Biochemist: How does a nanobody cover a surface that mixes greasy side chains with charged ones, without burying a charge unpartnered? That is the problem on this mostly helical site of a DUF4254 domain-containing protein from Nocardia.

The target sequence: MTAWSSPGRGEDLAWPGQDGLLAAIRGQHIGPHPIAGWAHELGILHTRLLDHPAGHETRSRRARVIQAIDRWLQPRLPSPHRAARAYPETGGVLVDRIAATQVRAWWLLMTYPADDTRVHGAWDQLAVLVDAYNDLVTGLDRRTYRLPTTPTLLASA

The starting nanobody: EVQLVESGGGLVQPGGSLRLSCAASGFTFEFYSMSWVRQAPGKGLEWVATISLDGEFRDYVDSVQGRFTISRDNAKKSLYLQMNSLRAEDTAVYYCARVDMGMFFGKLEKAKRGQGTLVTVSS

Predicted structure:
């Protein structure tokens, strides 16, 4: 595999933009970025888990997609500065949480009146995660964050 | 513009087999999960199967599990459905569909799909 040779350059973005990521999760527009394709699949998988929460095969595929995102990112991340702050989760886990939250927000909107506090809360949570995504992408590009050294095995939840 | 063209339908006896094909154009096929949906006479649309963009994850409605196999060829921009052990209740127009989130929240009629191909299972 080609090693990451140009860390820290924003012009060679390792990440889709927030609008592209969210559109990919919905399946409406999926750009060429590999993370967009995996984010789309996470949207499908989380939708399935709403109907079948104990779907073992669906949960296993979700874990593999998270790992695929992290494996794709690892050689492409800029080397962190020695003083860089540790981010508490991997990029794949963050993308997965965004996908889950968007699916849940849509489900709540379809289940309850639009002014229901649960609907508002879900969309607020999504906005928080999108802000965290943007902050992480910026911090990784500026080498002020580092991602966890993820074990190749994720615990089933 | 998105174009999906289904083919391979026909008349077949119960217990028989049939292979449907779908040719895709107007979008980057390999970036999308794809589905087959069907509509029996006088009924609404029913989801049948979905395949992930790399072909490694497949999911089926219970009534076809073990009898139908969804597959794709990303180089040929094509989606397939192998249907074995066909039953009269499988009689329907079959559609190739590009998956989006709304498809599973009751918007199956709005899915981007082709004109369909008719499968008739009759003695």
């Amino acid at each position: 595999m080609t090693a990451w040779s140009s860390p820290g350059r924003g012009e060679d973005l390792a990440w889709p933009g927030q609008d592209g990521l969210l559109a990919a999760i919905r399946g409406q527009h999926i750009g060429p970025h590999p993370i967009a394709g995996w984010a789309h699949e996470l949207g499908i998988l989380h939708t399935r888990l709403l109907d079948h929460p104990a779907g073992h095969e669906t949960r296993s595929r979700r874990a593999r997609v998270i790992q695929a995102i992290d494996r794709w990112l690892q050689p492409r991340l800029p080397s962190p500065h020695r003083a860089a702050r540790a981010y508490p989760e991997t990029g794949g886990v963050l993308v997965d949480r965004i996908a889950a939250t968007q699916v849940r927000a849509w489900w709540l909107l379809m289940t309850y009146p639009a002014d229901d506090t649960r609907v508002h809360g879900a969309w607020d949570q999504l906005a928080v995660l999108v802000d965290a995504y943007n902050d992480l992408v910026t911090g990784l590009d500026r080498r002020t964050y580092r991602l966890p050294t993820t074990p190749t095995l994720l615990a089933s939840a | 513009e998105v174009q999906l063209v289904e083919s391979g339908g026909g008349l077949v006896q119960p217990g028989g087999s049939l292979r449907l094909s779908c040719a895709a154009s107007g979008f980057t096929f390999e970036f999308y999960s794809m589905s087959w949906v069907r509509q029996a006479p006088g009924k609404g649309l029913e989801w049948v199967a979905t395949i992930s963009l790399d072909g490694e994850f497949r999911d089926y409605v219970d009534s076809v599990q073990g009898r139908f196999t969804i597959s794709r060829d990303n180089a040929k921009k094509s989606l397939y459905l192998q249907m074995n052990s066909l039953r009269a209740e499988d009689t329907a127009v079959y559609y190739c569909a590009r998956v989006d989130m709304g498809m599973f929240f009751g918007k199956l009629e709005k899915a981007k799909r082709g004109q369909g191909t008719l499968v008739t299972v009759s003695s």

Structural biologist: Every structure and binding effect here is computed, not measured. Numbering is sequential along each chain, following no antibody scheme.

Biochemist: What does methionine 101 to alanine do in the binder's CDR3?

Structural biologist: It brings a large predicted loss. Met101 lies against target Ile25, Arg26, Val103 and Trp106, with a backbone hydrogen bond to Arg26. The variant has no reliable pose, probably because alanine cannot fill that space.

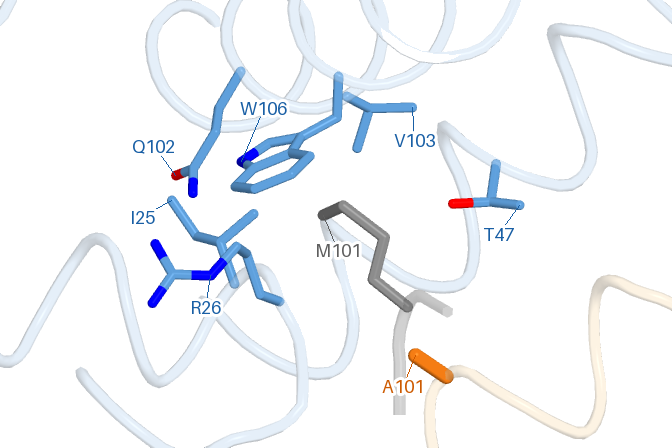
Methionine 101 to alanine near target Arg26, Val103 and Trp106, with the old side chain gray, the new orange and target residues blue. Here and below, any dashes link polar atoms that lie close in one sampled model; the text counts only contacts that most of the models share.

Biochemist: And glutamate 56 to arginine, in CDR2?

Structural biologist: The predicted loss is large. Glu56 forms a salt bridge with target Arg61. Reversing the charge presumably turns attraction into repulsion, and no convincing complex emerges.

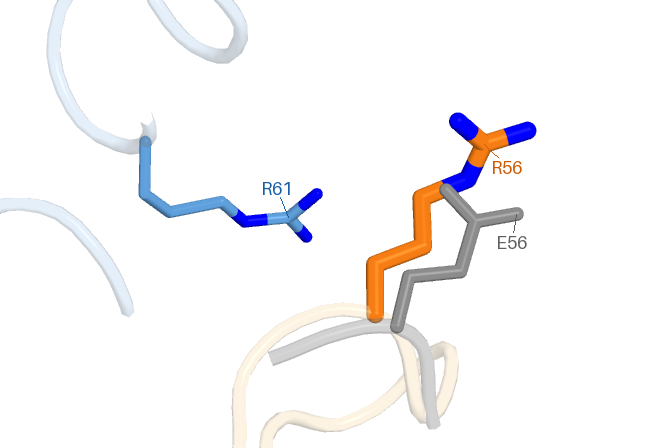
Glutamate 56 to arginine, overlaid on the incumbent's pose beside target Arg61.

Biochemist: What about aspartate 100 to glycine, in CDR3?

Structural biologist: That gives a large predicted loss. Asp100 rests against target Gly27, while the variant's placement is uncertain. Glycine may loosen the loop that presents binder Met101.

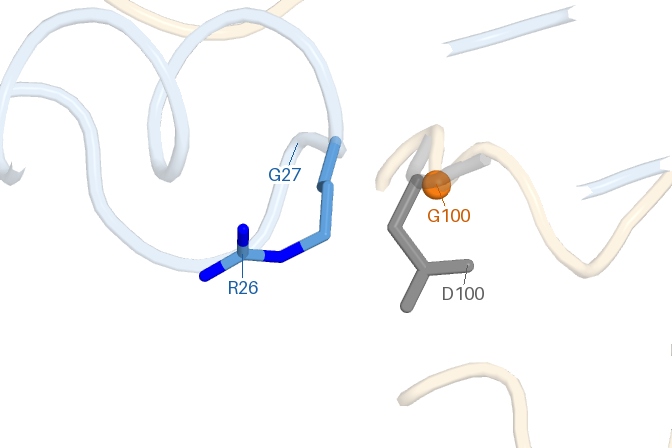
Aspartate 100 to glycine near target Arg26 and Gly27.

Biochemist: Suppose phenylalanine 31 to tyrosine, in CDR1, accompanies methionine 101 to alanine?

Structural biologist: Together they produce a large predicted loss. Binder Phe31 touches target Ile30, Gly31 and Pro32, but the variant cannot be placed reliably. The alanine mutation does comparable damage alone, so this says little about tyrosine.

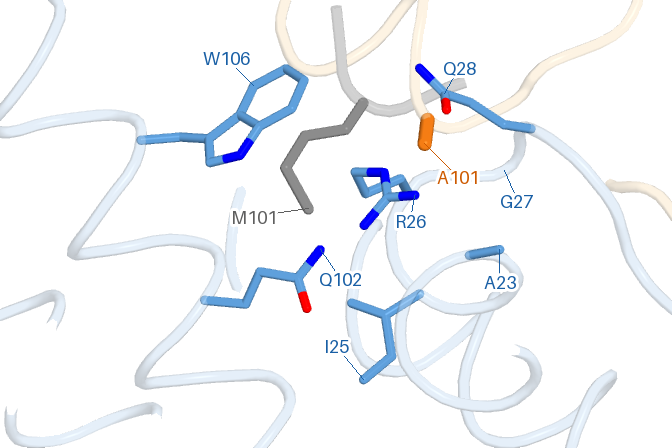
Methionine 101 to alanine in the double variant, overlaid on the incumbent's pose near target Ile25, Arg26 and Trp106.

Biochemist: How does valine 99 to isoleucine fare in CDR3?

Structural biologist: It suffers a large predicted loss. Val99 sits against target Ile44, perhaps with no room for another carbon, though the variant yields no dependable structure to confirm that.

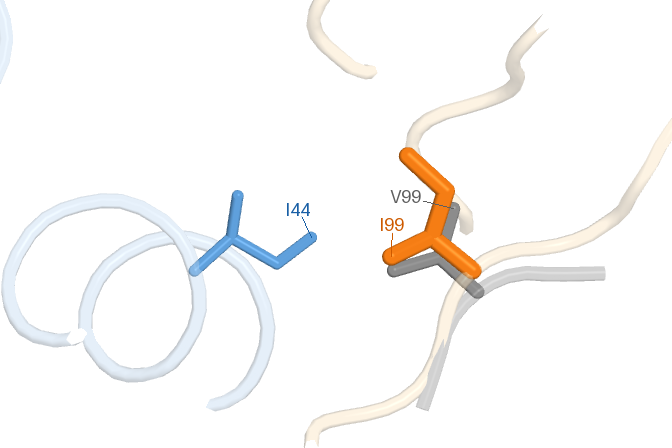
Valine 99 to isoleucine beside target Ile44.

Biochemist: And serine 52 to histidine, in CDR2?

Structural biologist: Again, a large predicted loss. Ser52 only grazes target Glu41 and Arg61. The variant's docking is unresolved, and I suspect the ring crowds that charged corner.

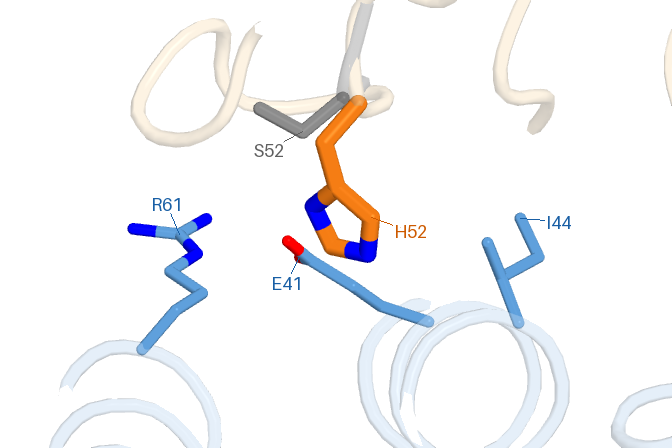
Serine 52 to histidine, overlaid on the incumbent's pose near target Glu41, Ile44 and Arg61.

Biochemist: What follows from phenylalanine 105 to tyrosine, in CDR3?

Structural biologist: A large loss is predicted. Phe105 nestles among target Thr47, Leu50, Trp106, Trp107 and Met110. Tyrosine leaves no credible pose, plausibly because its hydroxyl must shed water to enter this largely nonpolar patch.

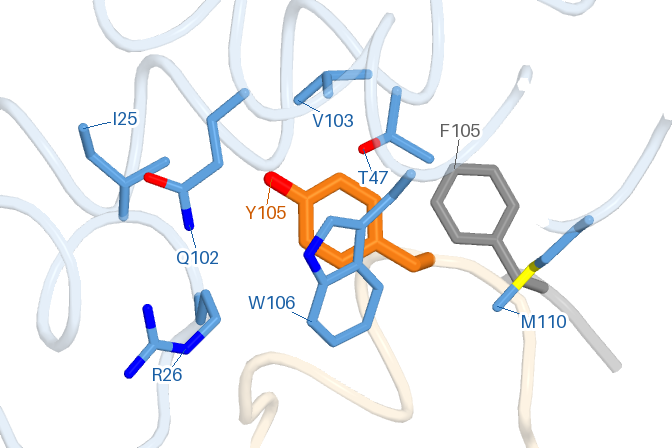
Phenylalanine 105 to tyrosine, overlaid on the incumbent's pose near target Thr47, Trp106 and Met110.

Biochemist: And phenylalanine 57 to tyrosine, in CDR2?

Structural biologist: That is a predicted loss. Binder Phe57 fits against target Leu45, Glu57, Thr58 and Arg61. The added hydroxyl may not fit, but the variant's geometry is too uncertain to tell.

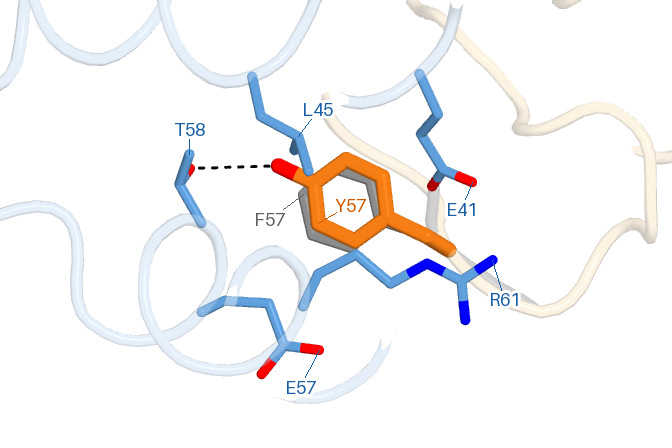
Phenylalanine 57 to tyrosine near target Leu45, Glu57, Thr58 and Arg61.

Biochemist: What does phenylalanine 31 to tyrosine do alone?

Structural biologist: It gives a predicted gain and becomes the incumbent. Binder Tyr31 keeps contact with target Gly31 and Pro32 but leaves Ile30. Those contacts don't explain the gain, though a more polar ring may suit this target loop.

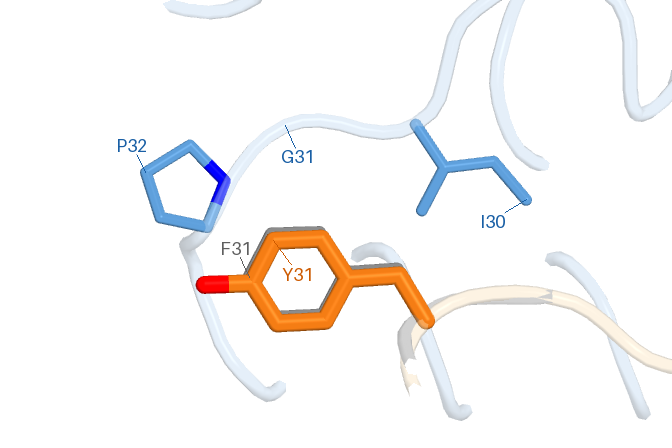
Phenylalanine 31 to tyrosine beside target Ile30, Gly31 and Pro32.

Biochemist: On that background, what about tyrosine 32 to threonine, in CDR1, with glutamate 109 to aspartate?

Structural biologist: The pair earns a predicted gain, and both carry forward. Tyr32 leans on target Ile30 and hydrogen-bonds to its backbone, whereas Thr32 only brushes target Ile30 and His40. Binder Thr28 now meets target Pro32, and binder Tyr31 trades target Gly31 for His33 and Pro34, while binder Ser33 stops packing against target His40. CDR1 may be resettling around a smaller residue. Binder position 109 has no steady target contact either way, but neither mutation can be credited separately.

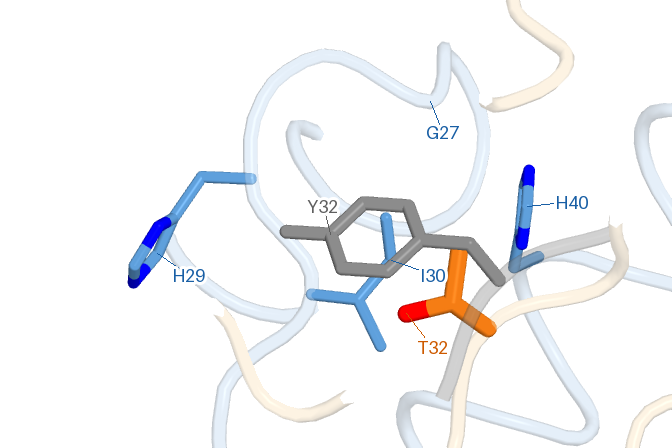
Tyrosine 32 to threonine near target Ile30 and His40.

Biochemist: How about methionine 101 to tryptophan?

Structural biologist: It comes out as a predicted loss. The backbone bond to target Arg26 survives, but methionine's packing disappears. Binder Phe105 also loses target Thr47 and Leu50, although binder Thr32 gains target Ile30. Taken with alanine, this suggests a pocket suited to a long, flexible side chain.

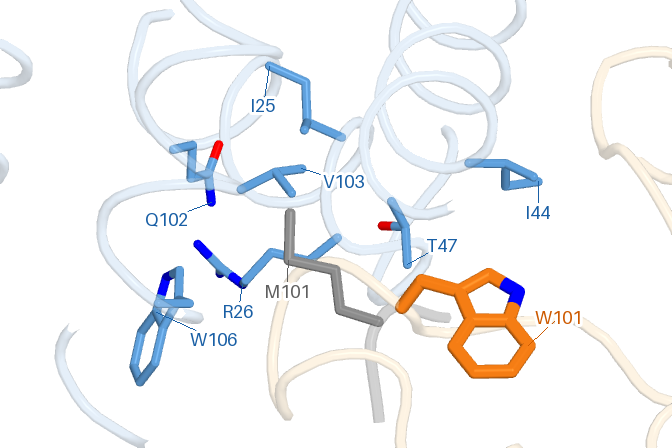
Methionine 101 to tryptophan near target Arg26, Val103 and Trp106.

Biochemist: And valine 99 to threonine?

Structural biologist: A large predicted gain makes this the incumbent. Thr99 still touches target Ile44, though it lacks the backbone hydrogen bond that Val99 makes to target His40 in the previous incumbent. Binder Tyr31, Ser33 and Phe104 gain packing against target Gly37, His40 and Arg48 respectively, while binder Met101 loses target Ile25. Unlike isoleucine, threonine keeps valine's size while adding polarity, which may help the neighboring loops settle.

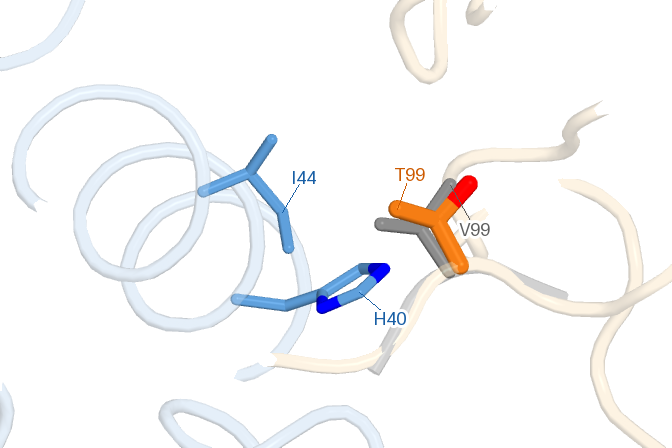
Valine 99 to threonine beside target His40 and Ile44.

Biochemist: What happens with serine 33 to aspartate, in CDR1?

Structural biologist: There is a large predicted loss. Ser33 touches target His40 and hydrogen-bonds to it through its own backbone. The variant finds no trustworthy pose, perhaps because a bulkier, negative group lands near target Glu41.

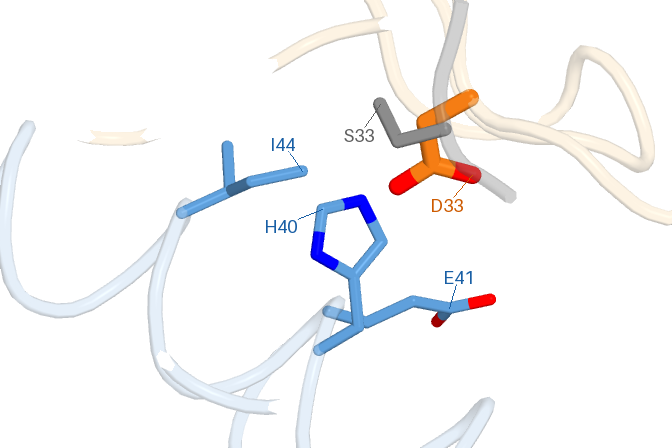
Serine 33 to aspartate near target His40, Glu41 and Ile44.

Biochemist: And phenylalanine 104 to serine, in CDR3?

Structural biologist: The prediction is a loss. Phe104 covers target Thr47 and Arg48, while serine reaches only Thr47. Binder framework Trp47 also loses target Arg48. New packing by binder Asp59, Met101 and Phe105, on target Arg48, Ile25 and Met110 respectively, apparently cannot replace the ring.

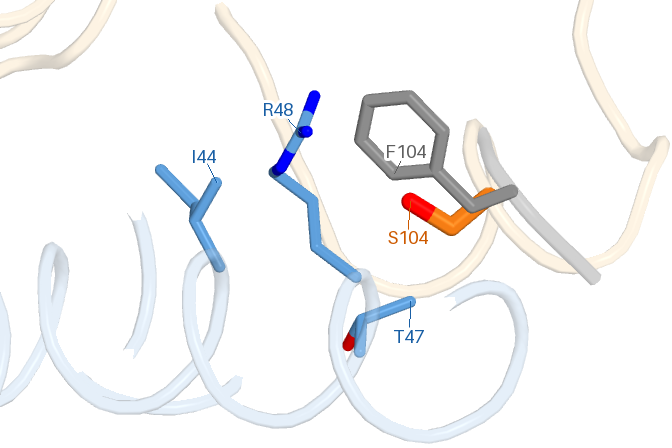
Phenylalanine 104 to serine near target Thr47 and Arg48.

Biochemist: What about phenylalanine 57 to arginine?

Structural biologist: It causes a large predicted loss. The ring's seat between target Leu45 and Arg61 gives way to an uncertain pose. Arginine probably packs poorly there and repels Arg61. Since tyrosine also loses, a nonpolar ring seems preferred.

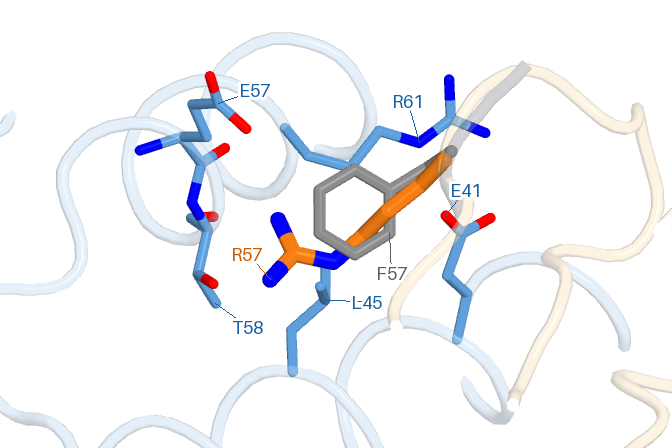
Phenylalanine 57 to arginine, overlaid on the incumbent's pose near target Leu45, Glu57 and Arg61.

Biochemist: Which variant ranks best overall?

Structural biologist: The one combining phenylalanine 31 to tyrosine, tyrosine 32 to threonine, valine 99 to threonine and glutamate 109 to aspartate. It shows a large predicted gain over the start, with a confidently modelled interface.

Its sequence: EVQLVESGGGLVQPGGSLRLSCAASGFTFEYTSMSWVRQAPGKGLEWVATISLDGEFRDYVDSVQGRFTISRDNAKKSLYLQMNSLRAEDTAVYYCARTDMGMFFGKLDKAKRGQGTLVTVSS

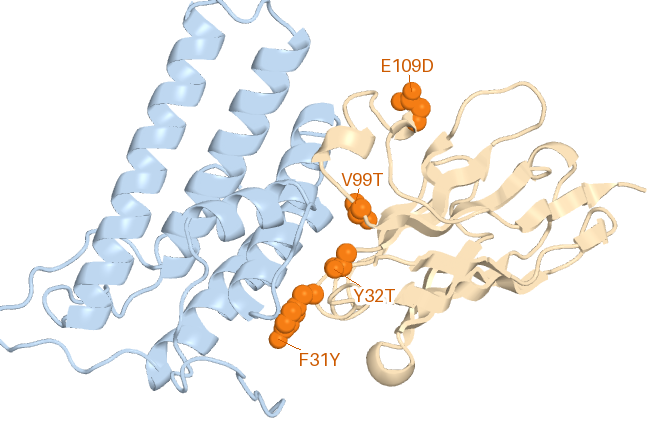
The whole final complex, with the target pale blue, the binder pale orange and side chains that differ from the start as orange spheres.

Biochemist: So what does this target want from a binder?

Structural biologist: The predictions favor a closely fitted nonpolar core: flexible Met101 against target Val103 and Trp106, and phenylalanines at binder positions 57, 104 and 105 along the helices. Around it, binder Asp54 and Asp59 pair with target Arg61 and Arg48. They also favor binder Tyr31 against target Pro32, and small, neutral, polar Ser33 and Thr99 facing target His40 and Ile44. Binder Thr32 and Asp109 are supported only as a pair.

In the binder, the predictions argue against arginine at 56 or 57, aspartate at 33, glycine at 100, extra bulk at 52 or 99, ring hydroxyls at 57 or 105, removing the ring at 104, and a much smaller or larger side chain at 101.